Our target is the beta subunit of a sodium-specific ATP synthase from Bacillota, in a sequence that may cover just one domain. The site is a helical surface, rich in charged side chains, and the binder is a nanobody.

Here is the target: MGKEHYETAREVQRYLQKYNELQDIIAILGMDELSDEDKKIVSRARKMIRFLAQPMFVAEKFTGMAGVYVRREDTVRGFKEILSGKHDDLPEAAFYNVGTIEDAVKKAETL

And here is the starting nanobody: QVQLQESGGGLVQAGGSLRLSCAASGRISSSYGMGWFRQAPGKEREFVTAISSDGSSTNYADSVKGRFTISRDNAKNTAYLQMNSLKPEDTAVYYCAGGFGSIASDDDFYDYWGQGTQVTVSS

Modelled complex:
């Protein structure tokens, strides 16, 4: 349990850090200049960022990478599913303004 | 397309040593960590060890600490598992895995997998 949370948080940090490193390349040269693997990393990172932007109930819990308290088994499960590639085929918009990963999957069906 | 190929498996007596290799081919990112998992007959696949992309960090399952050593040679795009003081309990199919930056023990964080190599430790 604690190992799962710790490893998941570390992997989220690695993805977000890589995404930040790629921002200059994307801004100057565009997404098409990224390798297929870097595109996958960027896509997963963008999904995680959107998933962190939870609904207005966030005031009772904090979300965010590396410094915001978010404690929900549902949230950890959601990050782990994104990191594992389970949802690589879903549009990034599906992850915005949802509570659980299951909500994102349902939302993707309407997009 | 990334492909991982293990080699170096075989039959060895208890107390002996083996060295496994995992060669990556295709378009693997230099940012990928490499790991080893194993599966004995009738058991779930379990984590053995992993090494970060630059080799600076490692993770070992408690059952292999002190006996197994992971390393990598990025010029050859190859990871190695040195297995010493082998026990019959180490008998399994050993799988190489690769994932972005990962040294996690959870196999869900690994995107690429080899076909496996058999290691048999006789008493």
């Amino acid at each position: 349990m604690g190992k799962e949370h710790y490893e998941t948080a570390r992997e989220v940090q690695r993805y977000l850090q890589k995404y930040n490193e790629l921002q200059d390349i994307i801004a100057i040269l565009g997404m098409d200049e990224l390798s297929d693997e870097d595109k996958k990393i960027v896509s997963r990172a963008r999904k995680m960022i959107r998933f962190l932007a939870q609904p207005m109930f966030v005031a009772e819990k904090f979300t965010g990478m590396a410094g915001v308290y978010v404690r929900r088994e549902d949230t950890v499960r959601g990050f782990k599913e994104i990191l594992s590639g389970k949802h690589d085929d879903l549009p990034e918009a599906a992850f915005y303004n949802v509570g659980t990963i299951e909500d994102a999957v349902k939302k993707a069906e309407t997009l | 397309q990334v492909q991982l190929q293990e080699s170096g498996g075989g039959l060895v007596q208890a107390g002996g040593s083996l060295r496994l290799s995992c060669a990556a081919s295709g378009r693997i990112s230099s940012s990928y960590g490499m790991g080893w998992f194993r599966q004995a007959p009738g058991k779930e696949r379990e984590f053995v060890t992993a090494i970060s992309s630059d080799g600076s960090s490692t993770n070992y399952a408690d059952s292999v600490k002190g006996r197994f050593t992971i390393s990598r040679d990025n010029a050859k795009n190859t990871a190695y598992l040195q297995m010493n003081s082998l026990k019959p309990e180490d008998t399994a199919v050993y799988y190489c895995a690769g994932g972005f930056g990962s040294i996690a023990s959870d196999d869900d964080f690994y995107d690429y997998w080899g076909q496996g190599t058999q290691v048999t430790v006789s008493s």

Numbering runs sequentially along each chain, with no antibody scheme. Every structure and effect here comes from comparing computed models of the complex, and nothing is measured. Each variant is built on the best design so far, which we call the reference. Mutations are always in the nanobody, in CDR3 unless noted.

We begin with two mutations together: tyrosine 32 to phenylalanine, in CDR1, and serine 102 to aspartate. The tyrosine hydrogen-bonds to the target's Glu37 and rests against it, and the serine hydrogen-bonds to its Glu11. This variant is expected to be a much weaker binder. It has no reliable pose. An aspartate beside Glu11 might be repelled, but this variant alone cannot separate the two mutations.

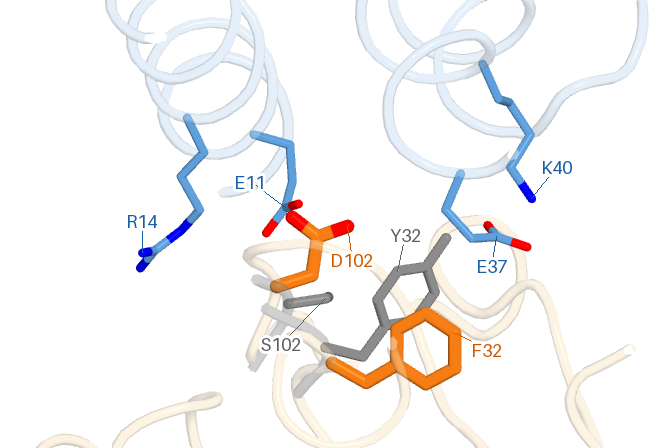
Phe32 and Asp102 laid onto the reference pose near the target's Glu11, Arg14, Glu37 and Lys40, with old side chains gray, new ones orange and target residues blue. Each close-up shows one of several predicted models, with close polar atoms joined by dashes; the text goes by what most predictions agree on, which may be fewer bonds.

Next comes aspartate 106 to threonine, where the aspartate forms a salt bridge with the target's Lys80. Predicted binding is about the same, so we keep the reference. The threonine hydrogen-bonds to the target's Glu7, perhaps making up for the lost bridge.

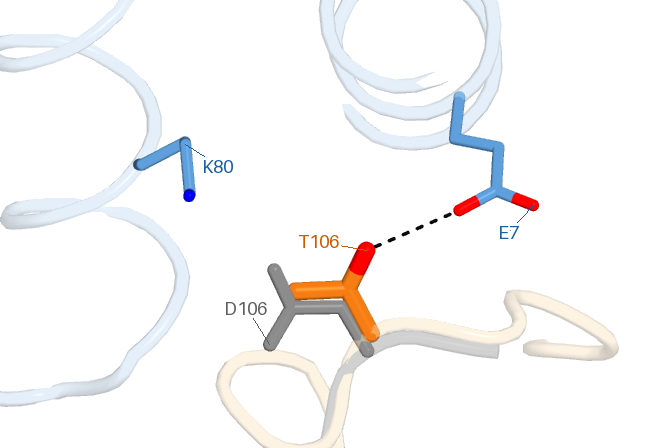
Aspartate 106 to threonine, with the target's Glu7 and Lys80.

Now take alanine 104 to leucine. The alanine lies against the target's Glu7. We expect a far weaker binder, and the model cannot place it with confidence. There may be too little room for a branched side chain.

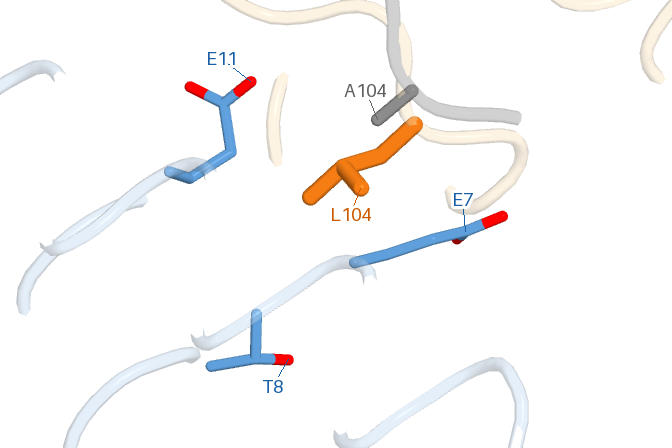
Alanine 104 to leucine, beside the target's Glu7, Thr8 and Glu11.

Suppose we pair alanine 104 to leucine with glycine 101 to valine. The glycine's backbone hydrogen-bonds to the target's Arg14. The pair is expected to be a weaker binder than the reference. The drop is smaller than with leucine alone, but without a dependable pose we cannot say why.

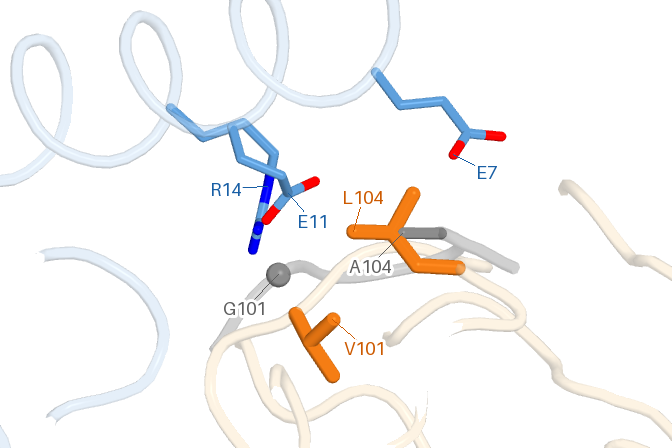
Leu104 and Val101, with the target's Glu7, Glu11 and Arg14.

Serine 105 to tryptophan replaces a residue that hydrogen-bonds to the target's Lys3 and Glu7, reaching Glu7 through its backbone too. The prediction is a much weaker binder, with no settled pose. The bulky ring probably cannot stand in for a small hydroxyl.

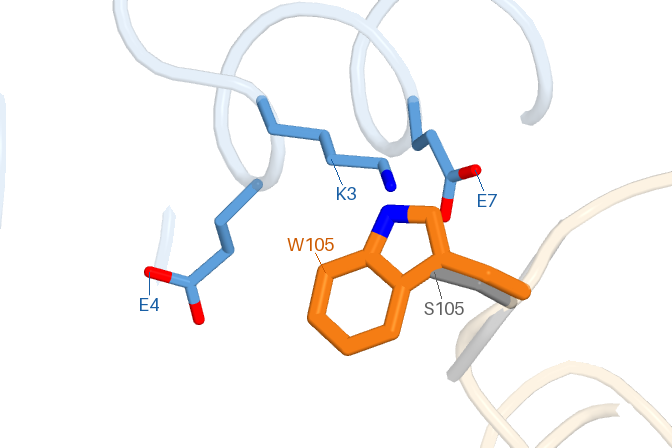
Serine 105 to tryptophan, near the target's Lys3, Glu4 and Glu7.

With glycine 101 to arginine, we return to the backbone contact with the target's Arg14. This is expected to bind far more weakly. No convincing complex emerges, plausibly because a long, positive side chain arrives near the target's own Arg14 and Lys18.

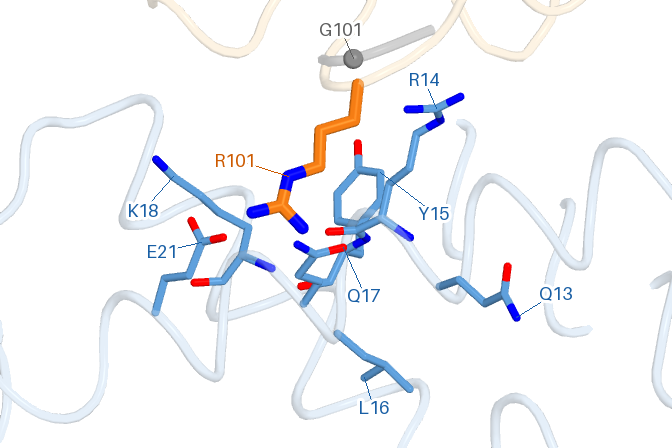
Arg101 laid onto the reference pose, near target residues including Arg14, Tyr15 and Lys18.

Aspartate 106 to lysine reverses the charge that pairs with the target's Lys80. A much weaker binder is expected, and its placement is uncertain. Since threonine is tolerated, the likely trouble is repulsion from Lys80 more than the missing bridge.

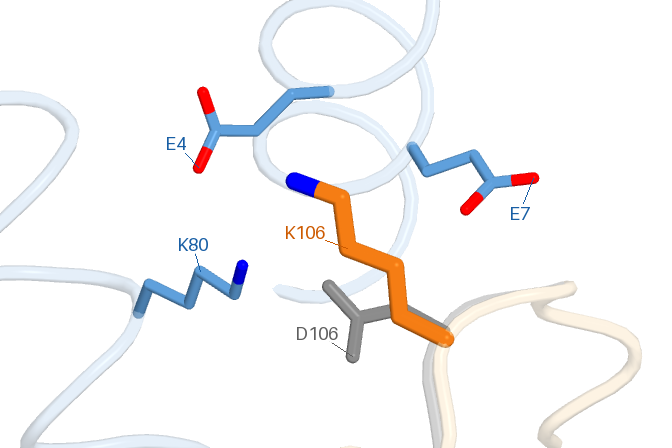
Lys106 laid onto the reference pose, with the target's Glu4, Glu7 and Lys80.

What about glycine 101 to lysine, again at the backbone bond to the target's Arg14? The variant is expected to be a far weaker binder and finds no trustworthy pose. As with arginine, length and positive charge seem poorly suited here.

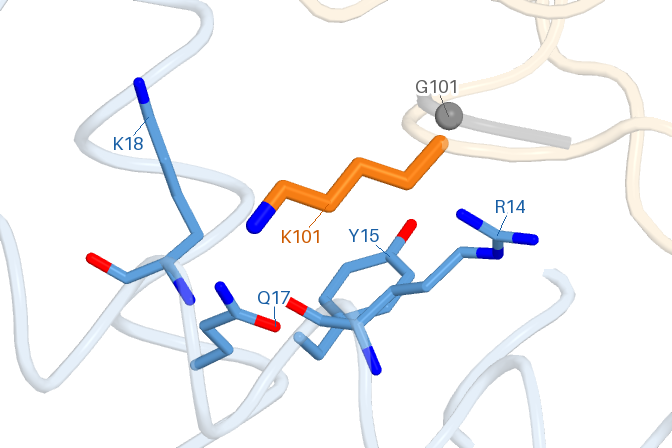
Lys101 laid onto the reference pose, by the target's Arg14, Tyr15, Gln17 and Lys18.

Serine 102 to alanine removes the hydroxyl that bonds to the target's Glu11. Predicted binding falls sharply, and the pose becomes unreliable. In this version of the loop, that hydrogen bond appears to matter.

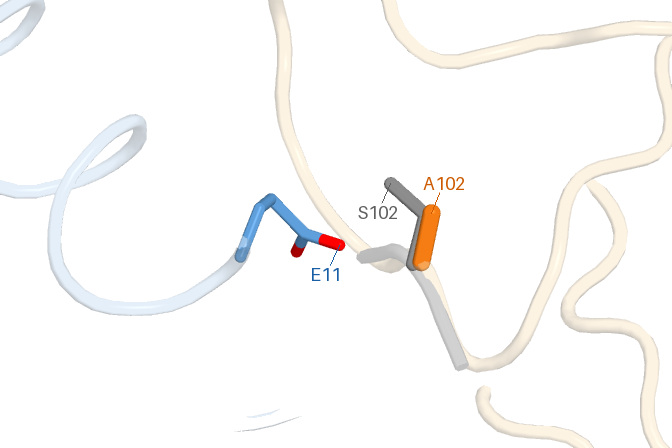
Serine 102 to alanine, opposite the target's Glu11.

Alanine 104 to histidine puts a ring where a methyl group touches the target's Glu7. We expect a much weaker binder, with no clear docking. Histidine and leucine differ in chemistry but both add bulk, which suggests crowding.

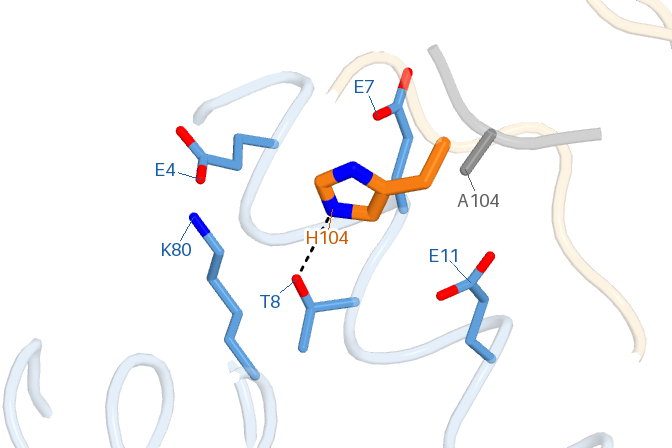
Alanine 104 to histidine, among the target's Glu4, Glu7, Thr8, Glu11 and Lys80.

Then we have phenylalanine 100 to isoleucine. The ring nestles against the target's Arg14, Tyr15, Lys18 and Ile41. The expectation is a far weaker binder, which the model cannot seat. Isoleucine is hydrophobic too, but probably lacks the reach and flat face to cover that patch.

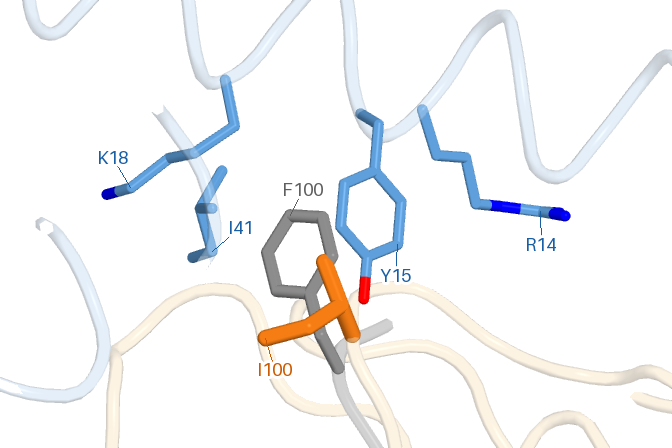
Phenylalanine 100 to isoleucine, with the target's Arg14, Tyr15, Lys18 and Ile41.

Now consider tyrosine 32 to phenylalanine by itself, removing the hydroxyl from the CDR1 residue that bonds to the target's Glu37. This is expected to be a stronger binder, and it becomes the reference. Phe32 makes no consistent target contact. The nanobody's Tyr112 stops packing against Glu37, and its Asp111 comes near that like charge. These contacts do not explain the gain, but the result points to Asp102 as the problem in our first variant.

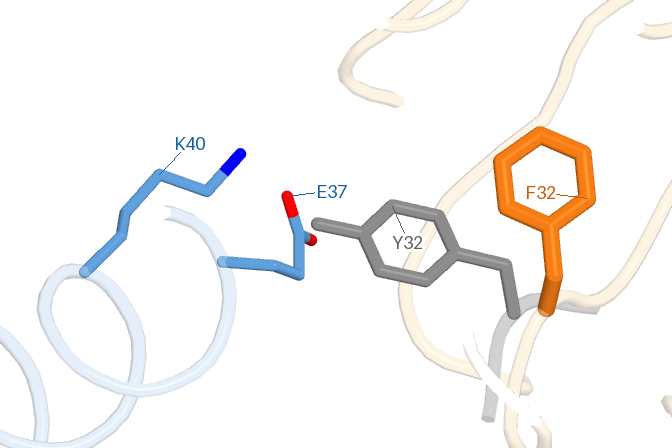
Tyrosine 32 to phenylalanine, with the target's Glu37 and Lys40.

On this background we combine aspartate 106 to methionine with aspartate 111 to glycine. Asp106 bridges to the target's Lys80 and bonds to Glu7 through its backbone, while Asp111, near Glu37, bridges to Lys40 and Arg44. The result is expected to be a much weaker binder, with no credible pose. Losing salt bridges at both positions could be responsible, though neither mutation is tested alone.

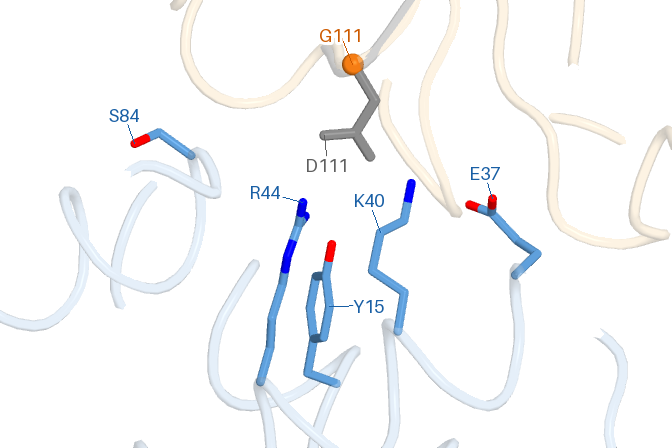
Aspartate 111 to glycine laid onto the reference pose, near target residues including Glu37, Lys40 and Arg44.

Aspartate 106 to tyrosine replaces the same partner of the target's Lys80 and Glu7. The model predicts a stronger binder, and we carry it forward with Phe32. The tyrosine lies against the target's Lys3, Glu4, Glu7 and Lys80, and hydrogen-bonds to the backbone of Glu4. In the nanobody, Tyr112 regains its packing on Glu37, while Ala104 loses its contact with Glu7 and Asp108 its contact with Ser84. Charged side chains have nonpolar stems, and a ring covering them seems worth more than the salt bridge.

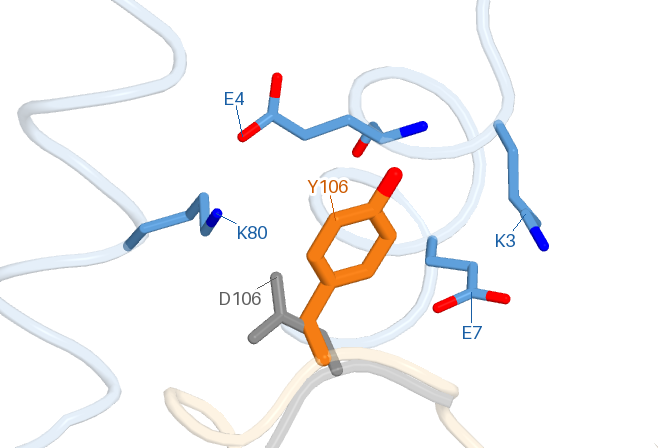
Aspartate 106 to tyrosine, with the target's Lys3, Glu4, Glu7 and Lys80.

We turn to serine 102 to phenylalanine. The serine now bonds to the target's Glu11 through side chain and backbone, and touches Arg14. A far weaker binder is expected, without a well-defined pose. The hydroxyl is lost, and the loop as it stands may not accommodate the ring.

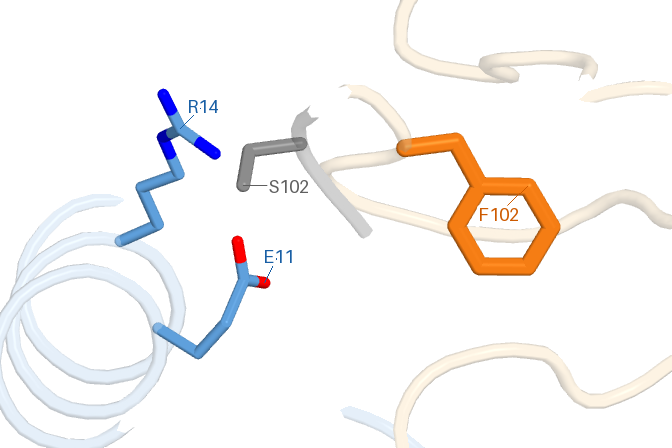
Serine 102 to phenylalanine, by the target's Glu11 and Arg14.

Phenylalanine 109 to threonine shrinks a residue that sits against the target's Glu7, Thr8, Glu11, Lys80 and Leu83. This variant is expected to bind much more weakly, and its position is in doubt. A small polar side chain presumably leaves that space unfilled.

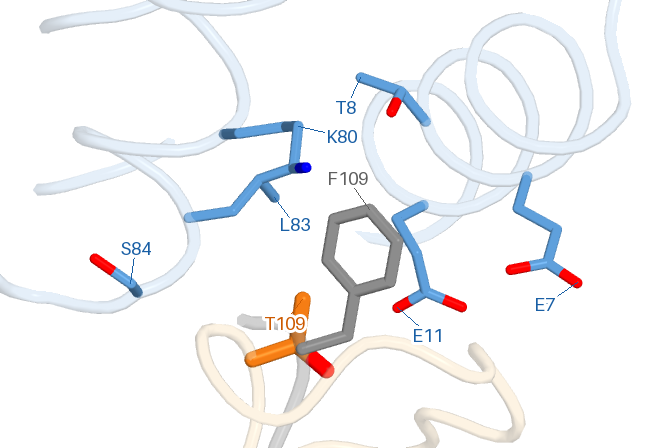
Phenylalanine 109 to threonine, amid the target's Glu7, Thr8, Glu11, Lys80, Leu83 and Ser84.

In aspartate 108 to tryptophan, the old residue leans on the target's Lys80 and forms a salt bridge with it. We expect a far weaker binder, and get no firm pose. With Asp106 gone, this bridge may matter more, or tryptophan may simply be too large.

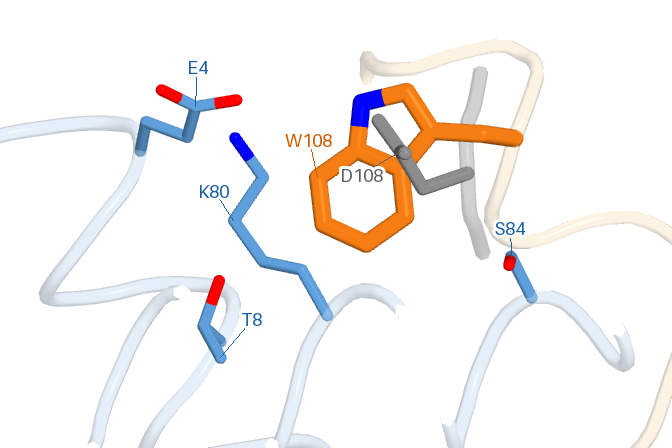
Aspartate 108 to tryptophan, near the target's Glu4, Thr8, Lys80 and Ser84.

Now we put glycine 101 to alanine together with serine 102 to phenylalanine. The glycine's backbone bonds to the target's Arg14, and the serine bonds to Glu11 and touches Arg14. The pair is expected to be a stronger binder, and it is our new reference. Ala101 only grazes Glu11 and Arg14, while Phe102 lies against the target's Arg10 and Arg14, its backbone hydrogen-bonding to Arg10 and Glu11.

Recall that phenylalanine alone gives a large predicted loss, so the alanine changes its effect. Alanine restricts the backbone more than glycine does, and may shape the loop so that the ring meets the arginines. We have no variant with Ala101 alone.

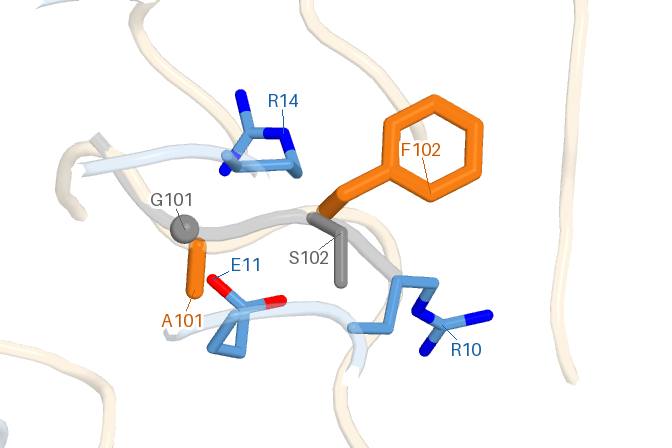
Ala101 and Phe102, with the target's Arg10, Glu11 and Arg14.

From there, phenylalanine 102 to lysine replaces the ring resting on the target's Arg10 and Arg14. The expected result is a much weaker binder, with no reliable placement. Lysine likely gives up that packing and brings positive charge close to both arginines.

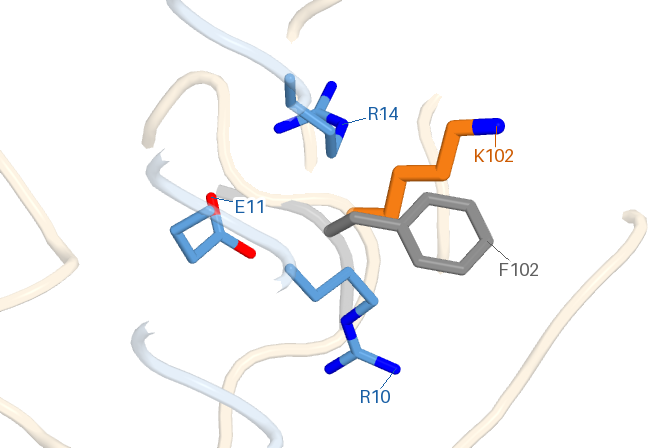
Lys102 laid onto the reference pose, by the target's Arg10, Glu11 and Arg14.

The best design, then, carries Phe32, Ala101, Phe102 and Tyr106. It is expected to be a much stronger binder than the starting nanobody, and its modelled interface is moderately confident.

Here is its sequence: QVQLQESGGGLVQAGGSLRLSCAASGRISSSFGMGWFRQAPGKEREFVTAISSDGSSTNYADSVKGRFTISRDNAKNTAYLQMNSLKPEDTAVYYCAGGFAFIASYDDFYDYWGQGTQVTVSS

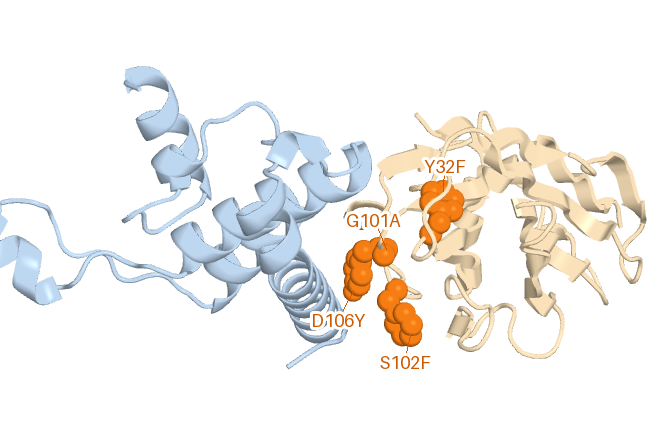
The final complex, with the target pale blue, the nanobody pale orange and side chains that differ from the start as orange spheres.

So what does this target want? The predictions favor a CDR3 that lays aromatic rings across its charged helices: Phe100 on the patch around the target's Tyr15 and Ile41, Phe109 by Thr8 and Leu83, Tyr106 along Lys3, Glu4 and Glu7, and Phe102 on Arg10 and Arg14, provided Ala101 accompanies it. In CDR1, they prefer phenylalanine to tyrosine at 32, for reasons that remain unclear.

Around those rings, they favor keeping the nanobody's Ser105 for hydrogen bonding to the target's Glu7, and Asp108 opposite Lys80. Asp111, opposite Lys40 and Arg44, and Tyr112, bonded to Glu37 and Lys40, also contribute contacts, though neither is tested alone. The predictions argue against bulk at 104, 105 and 108, smaller side chains at 100 and 109, aspartate at 102, and positive charge at 101, 102 and 106.